The target is a DUF2551 domain-containing protein from Methanocella, possibly just one domain of it.

Target sequence: MDFVVNEITKRLYEYLATDVHGIRRVVLQAFVKMKSLTADTLHRMLRERGFCITLKQVTAMLGVIHSKLGILHAHKNSYDSRYEYSLKEKYEGIVRKALASI

Starting nanobody, numbered sequentially along the chain: EVQLVESGGGLVQPGGSLRLSCAASGRTFSIAVMGWFRQAPGKGRELVASIDLGIGLTYYPDSVEGRFTISRDNAKRMVYLQMNSLRAEDTAVYYCAALSAKSRTGQYDYWGQGTQVTVSS

This is the structural model for those sequences.
């Protein structure tokens, strides 16, 4: 519905506007480029980019993006308890637009 | 609204330590980021530490990295700045600032009145 999309778009812009550390935009860019991500893979990518962030902080950040922004699918592997996150196709265009505007 | 009150400033010798406190009151549940800024006479205001209140991620510019530590106590609505190995160039008025989670500009919305830190022999 237009109302739900408008609320998610608002939250997304607020999330990026408060990105004083520059890490949130990198995480969202990774989701735009990759089919899915685990906390472990994202942590490695962020460390390679020079961010001083722990795996626990990455896990918490993914949880916030999933629960507060509502733009991710989250799938728990029944064999190893790891969550795989992917960007909902419905919101890919909105995320690309938000990233381009910063 | 949110009110911020700094305390803990004072006179300290070079190499000394000082701990600043920032008490937040009002509608503090909407704050996403807390920061410490400083302003020396005749200079612009400079960020020296920030903390994401959600995940605890911190940032420091090179000028204070390794000497300053920001921390928080969410239950008490307090943010702290531990300043170690102080130098004369750290002399400034220090301000606590808060960034609203609803911000569209990324500019800090709330500011305290400041507390003076003077590093002198």
């Amino acid at each position: 519905m237009d109302f739900v999309v408008n609320e998610i778009t608002k939250r997304l812009y607020e999330y990026l506007a408060t990105d004083v550390h520059g890490i949130r935009r990198v995480v969202l860019q990774a989701f735009v480029k990759m089919k899915s991500l685990t906390a472990d893979t994202l942590h490695r990518m962020l460390r390679e980019r020079g961010f001083c962030i722990t795996l626990k902080q990455v896990t918490a950040m993914l949880g916030v993006i999933h629960s507060k922004l509502g733009i991710l699918h989250a799938h728990k592997n029944s064999y190893d308890s790891r969550y795989e996150y992917s960007l909902k196709e419905k919101y890919e265009g909105i995320v690309r637009k938000a990233l381009a505007s910063i | 609204e949110v009110q911020l009150v700094e305390s803990g400033g004072g006179l300290v010798q070079p190499g000394g330590s000082l701990r600043l406190s920032c008490a937040a009151s009002g509608r503090t549940f909407s704050i996403a980021v807390m920061g410490w800024f400083r302003q020396a006479p005749g200079k612009g205001r400079e960020l020296v530490a920030s903390i994401d209140l959600g995940i605890g991620l911190t940032y420091y510019p090179d000028s204070v990295e390794g000497r300053f530590t920001i921390s928080r106590d969410n239950a008490k609505r307090m943010v702290y700045l531990q300043m170690n190995s102080l130098r004369a160039e750290d002399t400034a008025v220090y301000y606590c600032a808060a960034l609203s989670a609803k911000s569209r500009t990324g500019q800090y919305d709330y500011w305290g009145q400041g507390t003076q830190v003077t590093v002198s022999s």

Every structure and outcome here is a computed prediction, and none has been confirmed by experiment.

Problem. Is a mutant with D52Q in the binder's CDR2, plus A101N and K102H in CDR3, predicted to bind more tightly or more loosely than the starting design?

Solution. Far more loosely, with no reliable binding position. D52 forms a salt bridge with the target's R24, which neutral glutamine cannot reproduce. A101 and K102 only graze the target near E14, so the lost charge is the likeliest cause, though the three mutations are not tested separately.

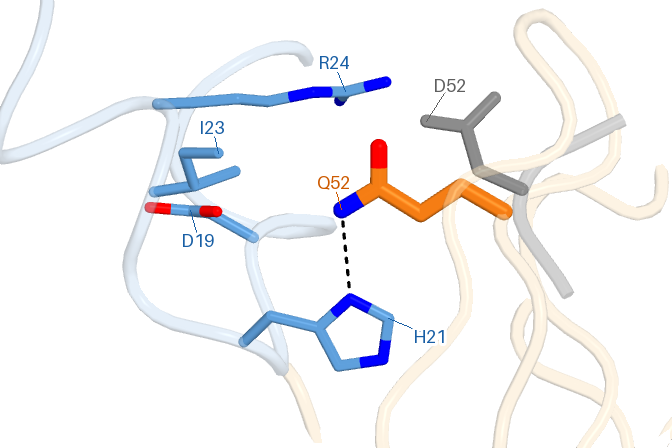
D52Q is shown with the old side chain gray, the new one orange and the target's D19, H21, I23 and R24 blue. These views use one predicted model apiece and draw its polar contacts as dashes; only those that persist from model to model count as bonds in the text.

Problem. Do L57R in CDR2 and R104Q in CDR3 make the modelled association less stable?

Solution. Yes, much less, and the binder's placement becomes uncertain. L57 rests against the target's H21, I23 and I53, a largely nonpolar patch that probably suits a charged arginine poorly. R104 only brushes the target's K10, E14 and A17, but its replacement may contribute.

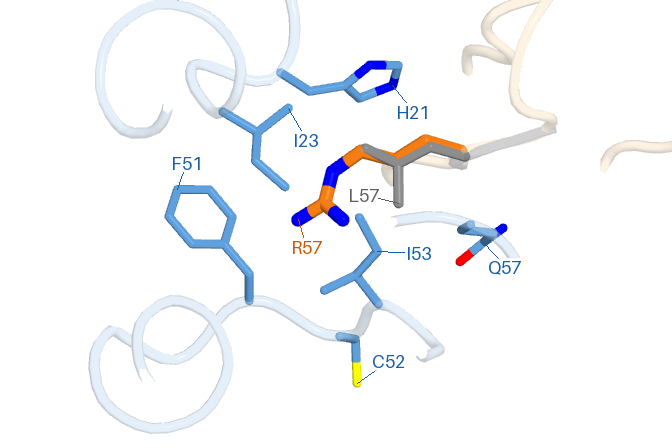
L57R, overlaid on the earlier design's pose, is shown with the target's H21, I23, I53 and their neighbors.

Problem. Are L57I and, in CDR3, S103Q likely to strengthen binding?

Solution. No, they are predicted to weaken it greatly, leaving no trustworthy arrangement. Isoleucine is as hydrophobic as leucine but branches closer to the backbone, so it may fit the same patch badly. S103 lightly touches the target's E14, A17 and T18, where a longer glutamine could also interfere.

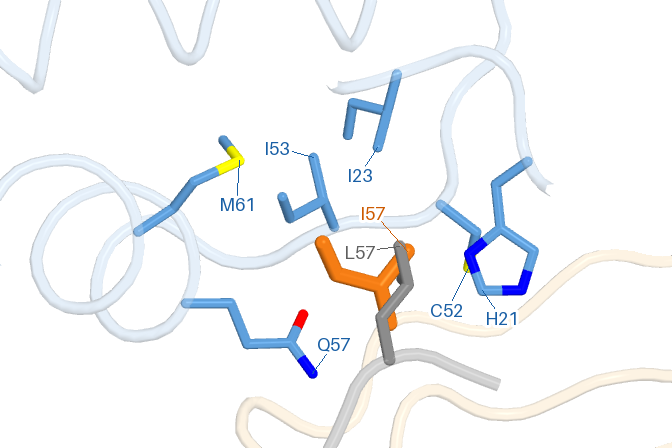
L57I is shown beside the target's H21, I23, I53 and nearby residues.

Problem. Judge the A32V mutant, altered in CDR1: does predicted binding drop?

Solution. Yes, it drops. Alanine only skims the target's T18, whereas valine packs against it. The contacts do not explain the loss, but they show that more contact need not mean a better design.

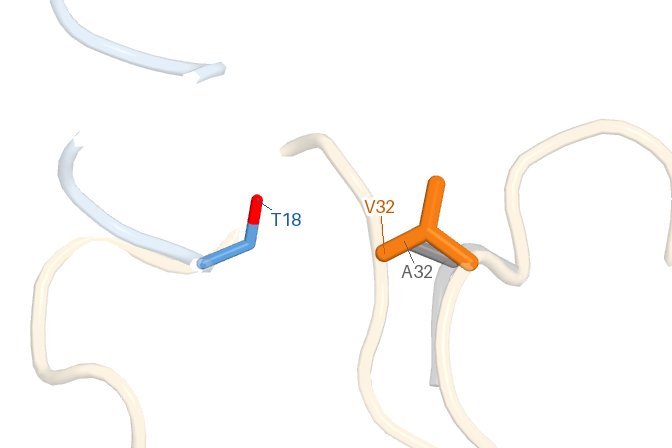
A32V is shown next to the target's T18.

Problem. True or false: I55T in CDR2 would cost the binder some of its predicted binding.

Solution. True, a great deal, and no dependable pose emerges. I55 lies against A60 and M61 on a target helix. Threonine is shorter and brings a hydroxyl group to this greasy surface, so the loss probably reflects poorer hydrophobic packing.

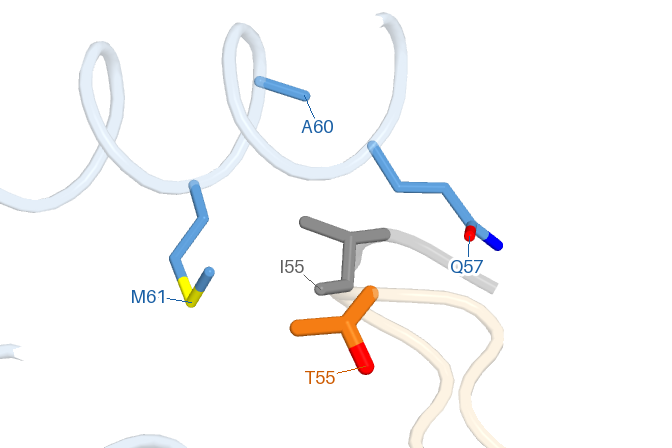
I55T is shown with the target's Q57, A60 and M61.

Problem. With D52S in CDR2, and L99W and G106N in CDR3, is the binder expected to hold on more tightly or more loosely?

Solution. Far more loosely, with its position unresolved. Serine gives up the salt bridge to the target's R24, tryptophan adds bulk where L99 packs against the target's T18, and asparagine replaces a glycine that grazes the target's A17. Any could be responsible, although both mutants lacking D52 fare badly.

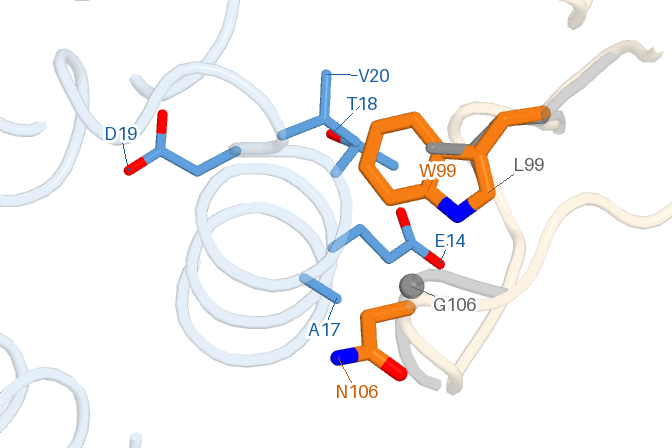
G106N and L99W, superimposed on the earlier pose, are shown with the target's E14, A17, T18, D19 and V20.

Problem. Does G54D in CDR2 make the computed association less stable?

Solution. No, it becomes more stable. Glycine makes no consistent contact, while aspartate forms salt bridges with the target's R24 and K68. A negative charge beside two positive ones plausibly explains the gain, and this mutant becomes the best design so far.

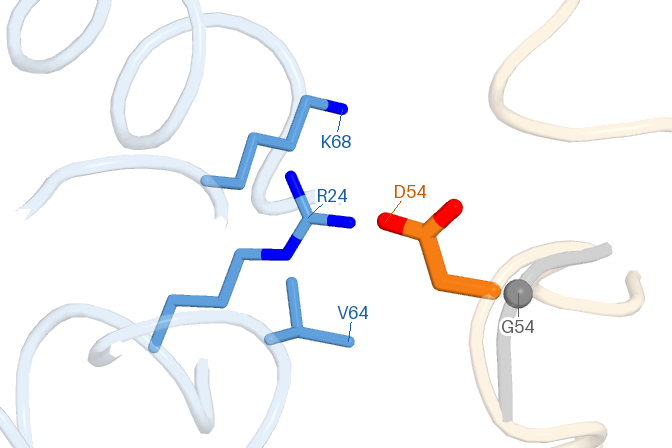
G54D is shown with the target's R24, V64 and K68.

Problem. Are L57Y in CDR2, with T105S and Q107E in CDR3, likely to strengthen binding?

Solution. Yes, the prediction improves, and all three join D54 in the best design so far. Tyrosine keeps leucine's contacts with the target's H21, I23 and I53 and also reaches C52. Neither S105 nor E107 holds a steady contact here, so the broad aromatic ring is the probable, though unproven, source of the gain.

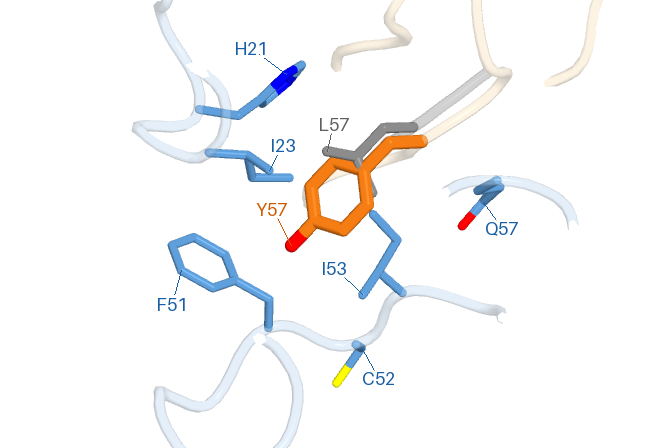
L57Y is shown among the target's H21, I23, F51, C52, I53 and Q57.

Problem. Judge the mutant carrying Y57R and S103G: does modelled binding drop?

Solution. Yes, steeply, and the binder has no convincing placement. Arginine again puts a charge on the nonpolar patch, this time in place of the ring. Glycine could also loosen CDR3 where S103 brushes the target's E14, A17 and T18.

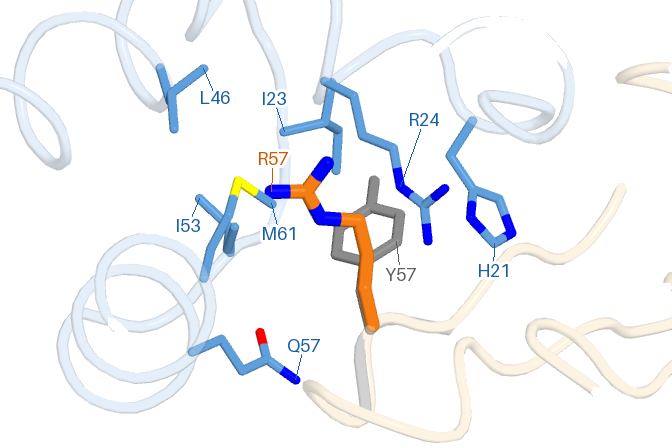
Y57R, laid over the earlier design's pose, is shown with target residues including H21, I23, R24 and I53.

Problem. True or false: D54L and G56S in CDR2, with R104K in CDR3, would reduce predicted binding.

Solution. True, severely. D54 packs against the target's V64 and pairs with K68, whereas leucine merely grazes R24 and V64. S56 preserves glycine's backbone hydrogen bond to the target's Q57, and K104 keeps only a faint touch on A17. The missing salt bridge is the clearest suspect.

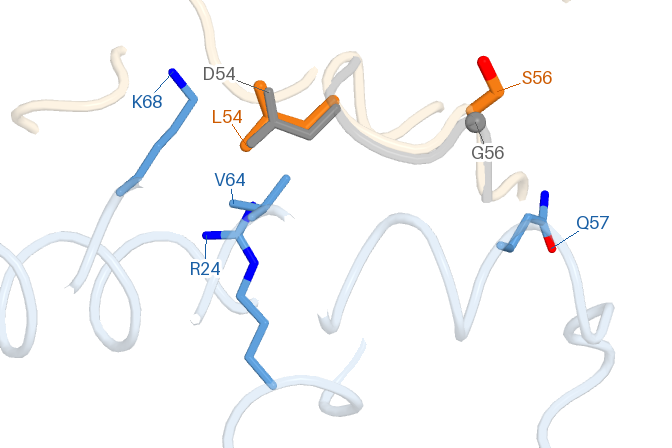
D54L and G56S are shown with the target's R24, Q57, V64 and K68.

Problem. Do A32V in CDR1 and G106T in CDR3 give tighter or looser predicted binding than the best design so far?

Solution. Tighter, and both are carried forward. G106 only skims the target's A17 and V20, but threonine supplies a small branched side chain that packs against T18 and V20. V32, like alanine, just brushes the target's T18 and R24. Since A32V alone hurt an earlier design, T106 probably provides the benefit.

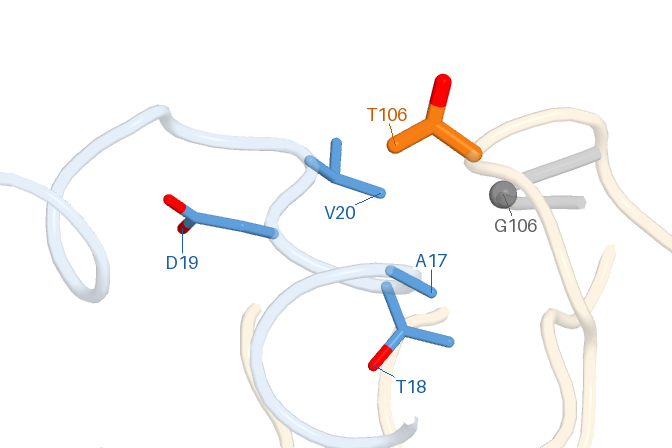
G106T is shown beside the target's A17, T18, D19 and V20.

Problem. Do D54I and I55F in CDR2, with S100Q in CDR3, destabilize the modelled complex?

Solution. Yes, greatly, and the binder shifts. I54 trades the salt bridge with the target's K68 for packing on K33 and M34, while F55 leaves A60 and M61 for Q29 and A30. Q100, replacing a serine that grazed the target's T18, makes a backbone hydrogen bond to T41. G56 and Y57 lose the target's Q57 and C52, respectively. The new contacts apparently cannot make up for the old.

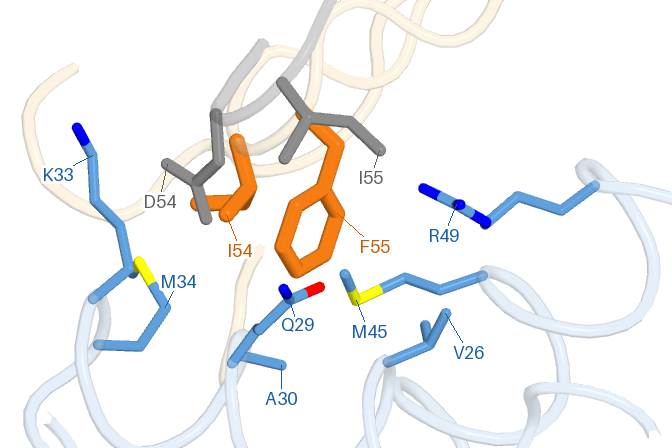
I55F and D54I, with the old binder laid onto the new pose, are shown near the target's Q29, A30, K33 and M34.

Problem. Are I55L in CDR2, with S105G and T106A in CDR3, likely to strengthen binding?

Solution. No, a large loss is predicted. L55 keeps the target's M61 but loses A60, A106 only grazes A17 and V20, and G105 gives up a faint contact with T18. The binder's V32 now packs against the target's T18 and its D54 pairs with R24, but these gains seem insufficient to offset thinner packing at two sites.

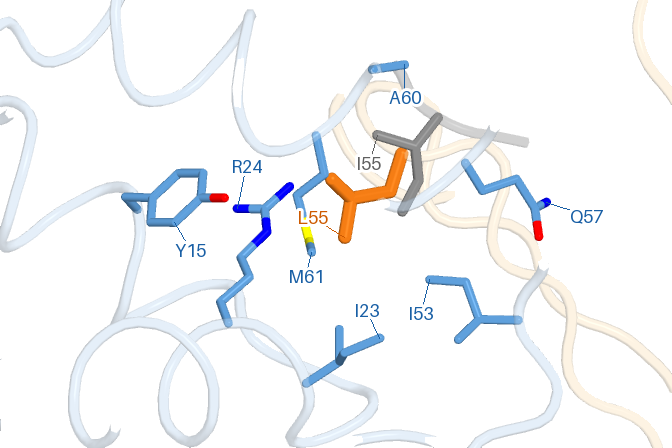
I55L is shown with the target's Q57, A60, M61 and surrounding residues.

Problem. Judge the Y57D mutant: does computed binding drop?

Solution. Yes, sharply, with no credible pose. Short, charged aspartate is unlikely to cover the target's H21, I23, C52 and I53 as tyrosine does. The same side chain that helps at position 54 seems badly matched to this nonpolar surface.

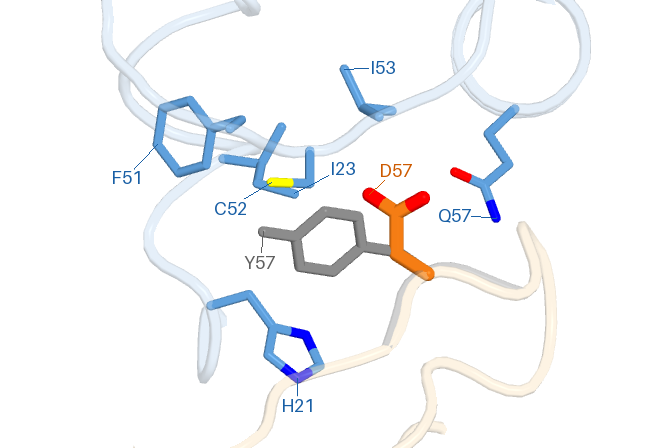
Y57D, overlaid on the earlier pose, is shown with the target's H21, I23, C52, I53 and their neighbors.

Problem. True or false: Y57I would cost the binder some of its expected binding.

Solution. True, much of it. Isoleucine keeps the target's H21 and picks up F51, but loses I23, C52 and I53. The binder's I55 also lets go of the target's A60, and its Y59 of H21. Hydrophobicity alone appears insufficient, and the shape at position 57 may help seat its neighbors.

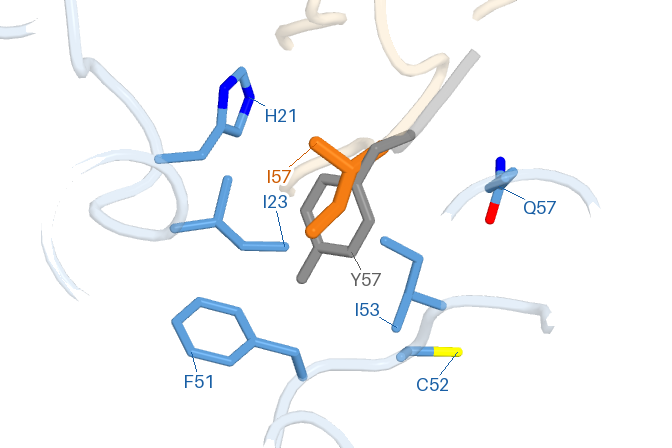
Y57I is shown among the target's H21, I23, F51, C52, I53 and Q57.

Problem. Does restoring two starting residues, through Y57L and S105T, tighten or loosen predicted binding?

Solution. It loosens it greatly. Leucine holds the target's H21, I23 and I53 but misses C52, while T105 brushes A17 and T18 just as serine does. With little changing at 105, this supports the inference that tyrosine drove the earlier gain.

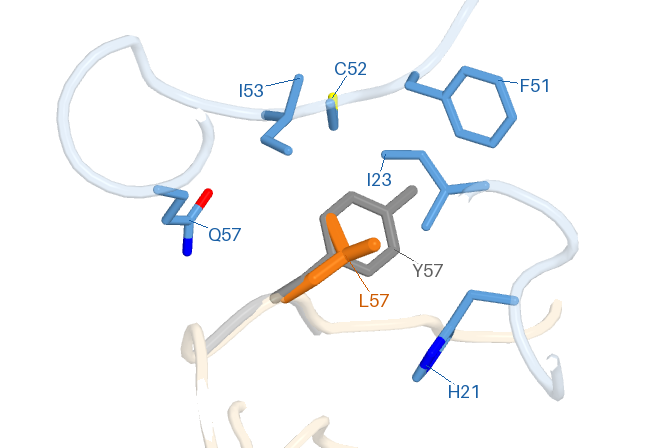
Y57L is shown against the target's H21, I23, F51, C52, I53 and Q57.

Problem. Do D54Y, I55V and T106N make the predicted association less stable?

Solution. Yes, far less. Y54 only grazes the target's V64 and K68, without a salt bridge, and V55 keeps M61 but exchanges A60 for Q57. N106 retains the target's V20 and gains a hydrogen bond between its backbone and that of A17, yet stops packing against T18. Three contacts are lost together, so blame cannot be assigned.

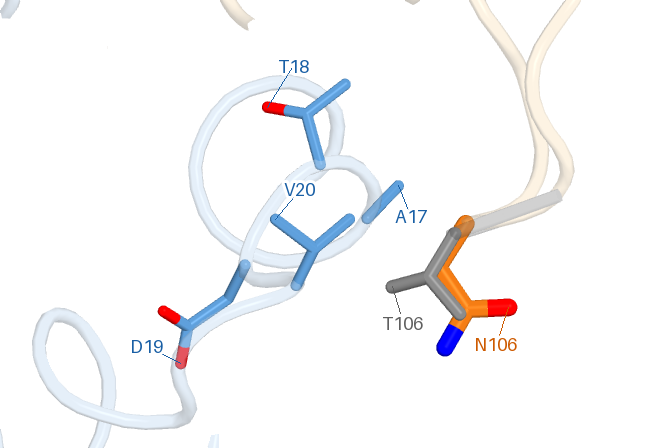
T106N is shown with the target's A17, T18, D19 and V20.

Problem. Are D54Q and S103D likely to strengthen binding?

Solution. No, they are expected to weaken it greatly. Q54 offers a hydrogen bond to the target's R24 in place of the salt bridge to K68, probably a poor trade. D103 loses serine's light contacts with the target's A17 and T18, and its charge may also matter. The binder's R104 now packs against A17, without rescuing the design.

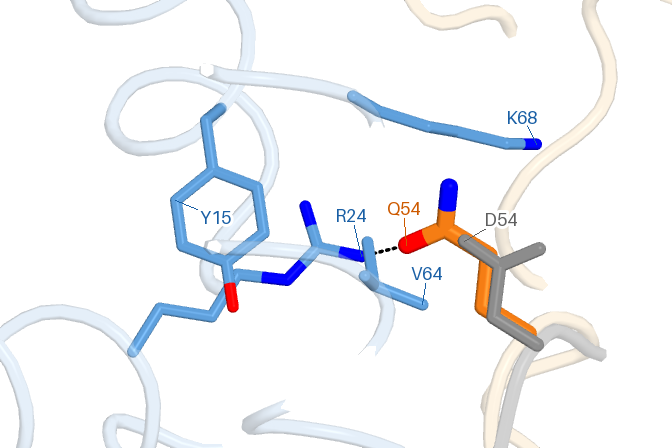
D54Q is shown near the target's Y15, R24, V64 and K68.

Problem. Judge the mutant with D54Q and Y57W: does modelled binding drop?

Solution. Yes, it drops. Tryptophan spreads over the target's H21, I23, F51, I53 and Q57 and donates a hydrogen bond to the backbone of C52. However, Q54 packs against the target's V64 without bridging to K68, and the binder's T106 loses the target's T18. The large ring may be tolerated, but its effect cannot be separated from the lost charge.

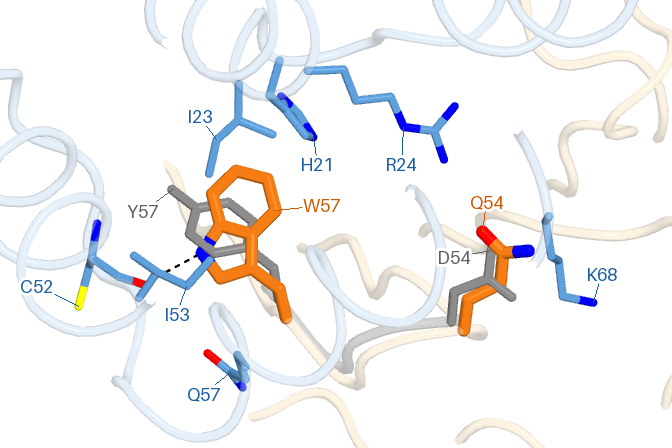
Y57W and D54Q are shown with the target's H21, I23, R24, C52, I53, Q57 and K68.

The best design overall carries A32V, G54D, L57Y, T105S, G106T and Q107E. It is predicted to bind far better than the starting nanobody, with a confidently modelled interface.

Final sequence: EVQLVESGGGLVQPGGSLRLSCAASGRTFSIVVMGWFRQAPGKGRELVASIDLDIGYTYYPDSVEGRFTISRDNAKRMVYLQMNSLRAEDTAVYYCAALSAKSRSTEYDYWGQGTQVTVSS

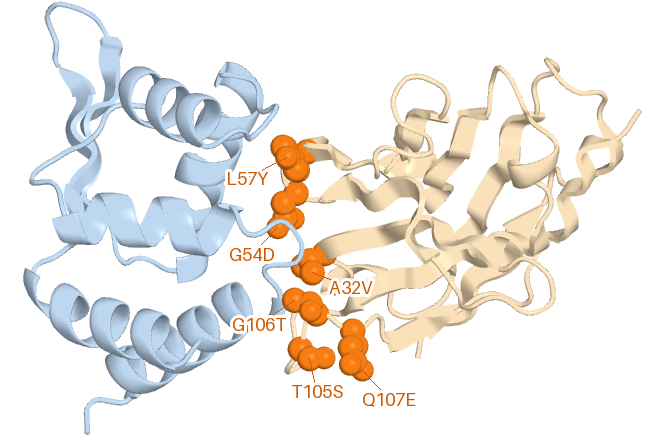
The whole final complex is shown with the target pale blue, the binder pale orange and the side chains that differ from the start as orange spheres.

The predictions favor a binder whose CDR2 carries most of the interface. Aspartates at 52 and 54 pair with the target's R24 and K68, isoleucine at 55 fits A60 and M61, and tyrosine at 57 covers H21, I23, C52 and I53. Around them, the binder's S50 and Y59 engage the target's H21, and the backbone of G56 bonds to Q57, though these roles are little tested. The target's T18 and V20 take modest packing side chains: the binder's V33, L99 and the added T106.

The predictions disfavor removing either aspartate's charge, placing a charged or smaller aliphatic residue at 57, and replacing I55, even with a close relative. Much of that evidence comes from combined mutations, with the single changes at 54, 55 and 57 giving the firmest lessons. Extra contacts are not enough by themselves, and the favored designs add them while keeping the salt bridges and closely fitted packing intact.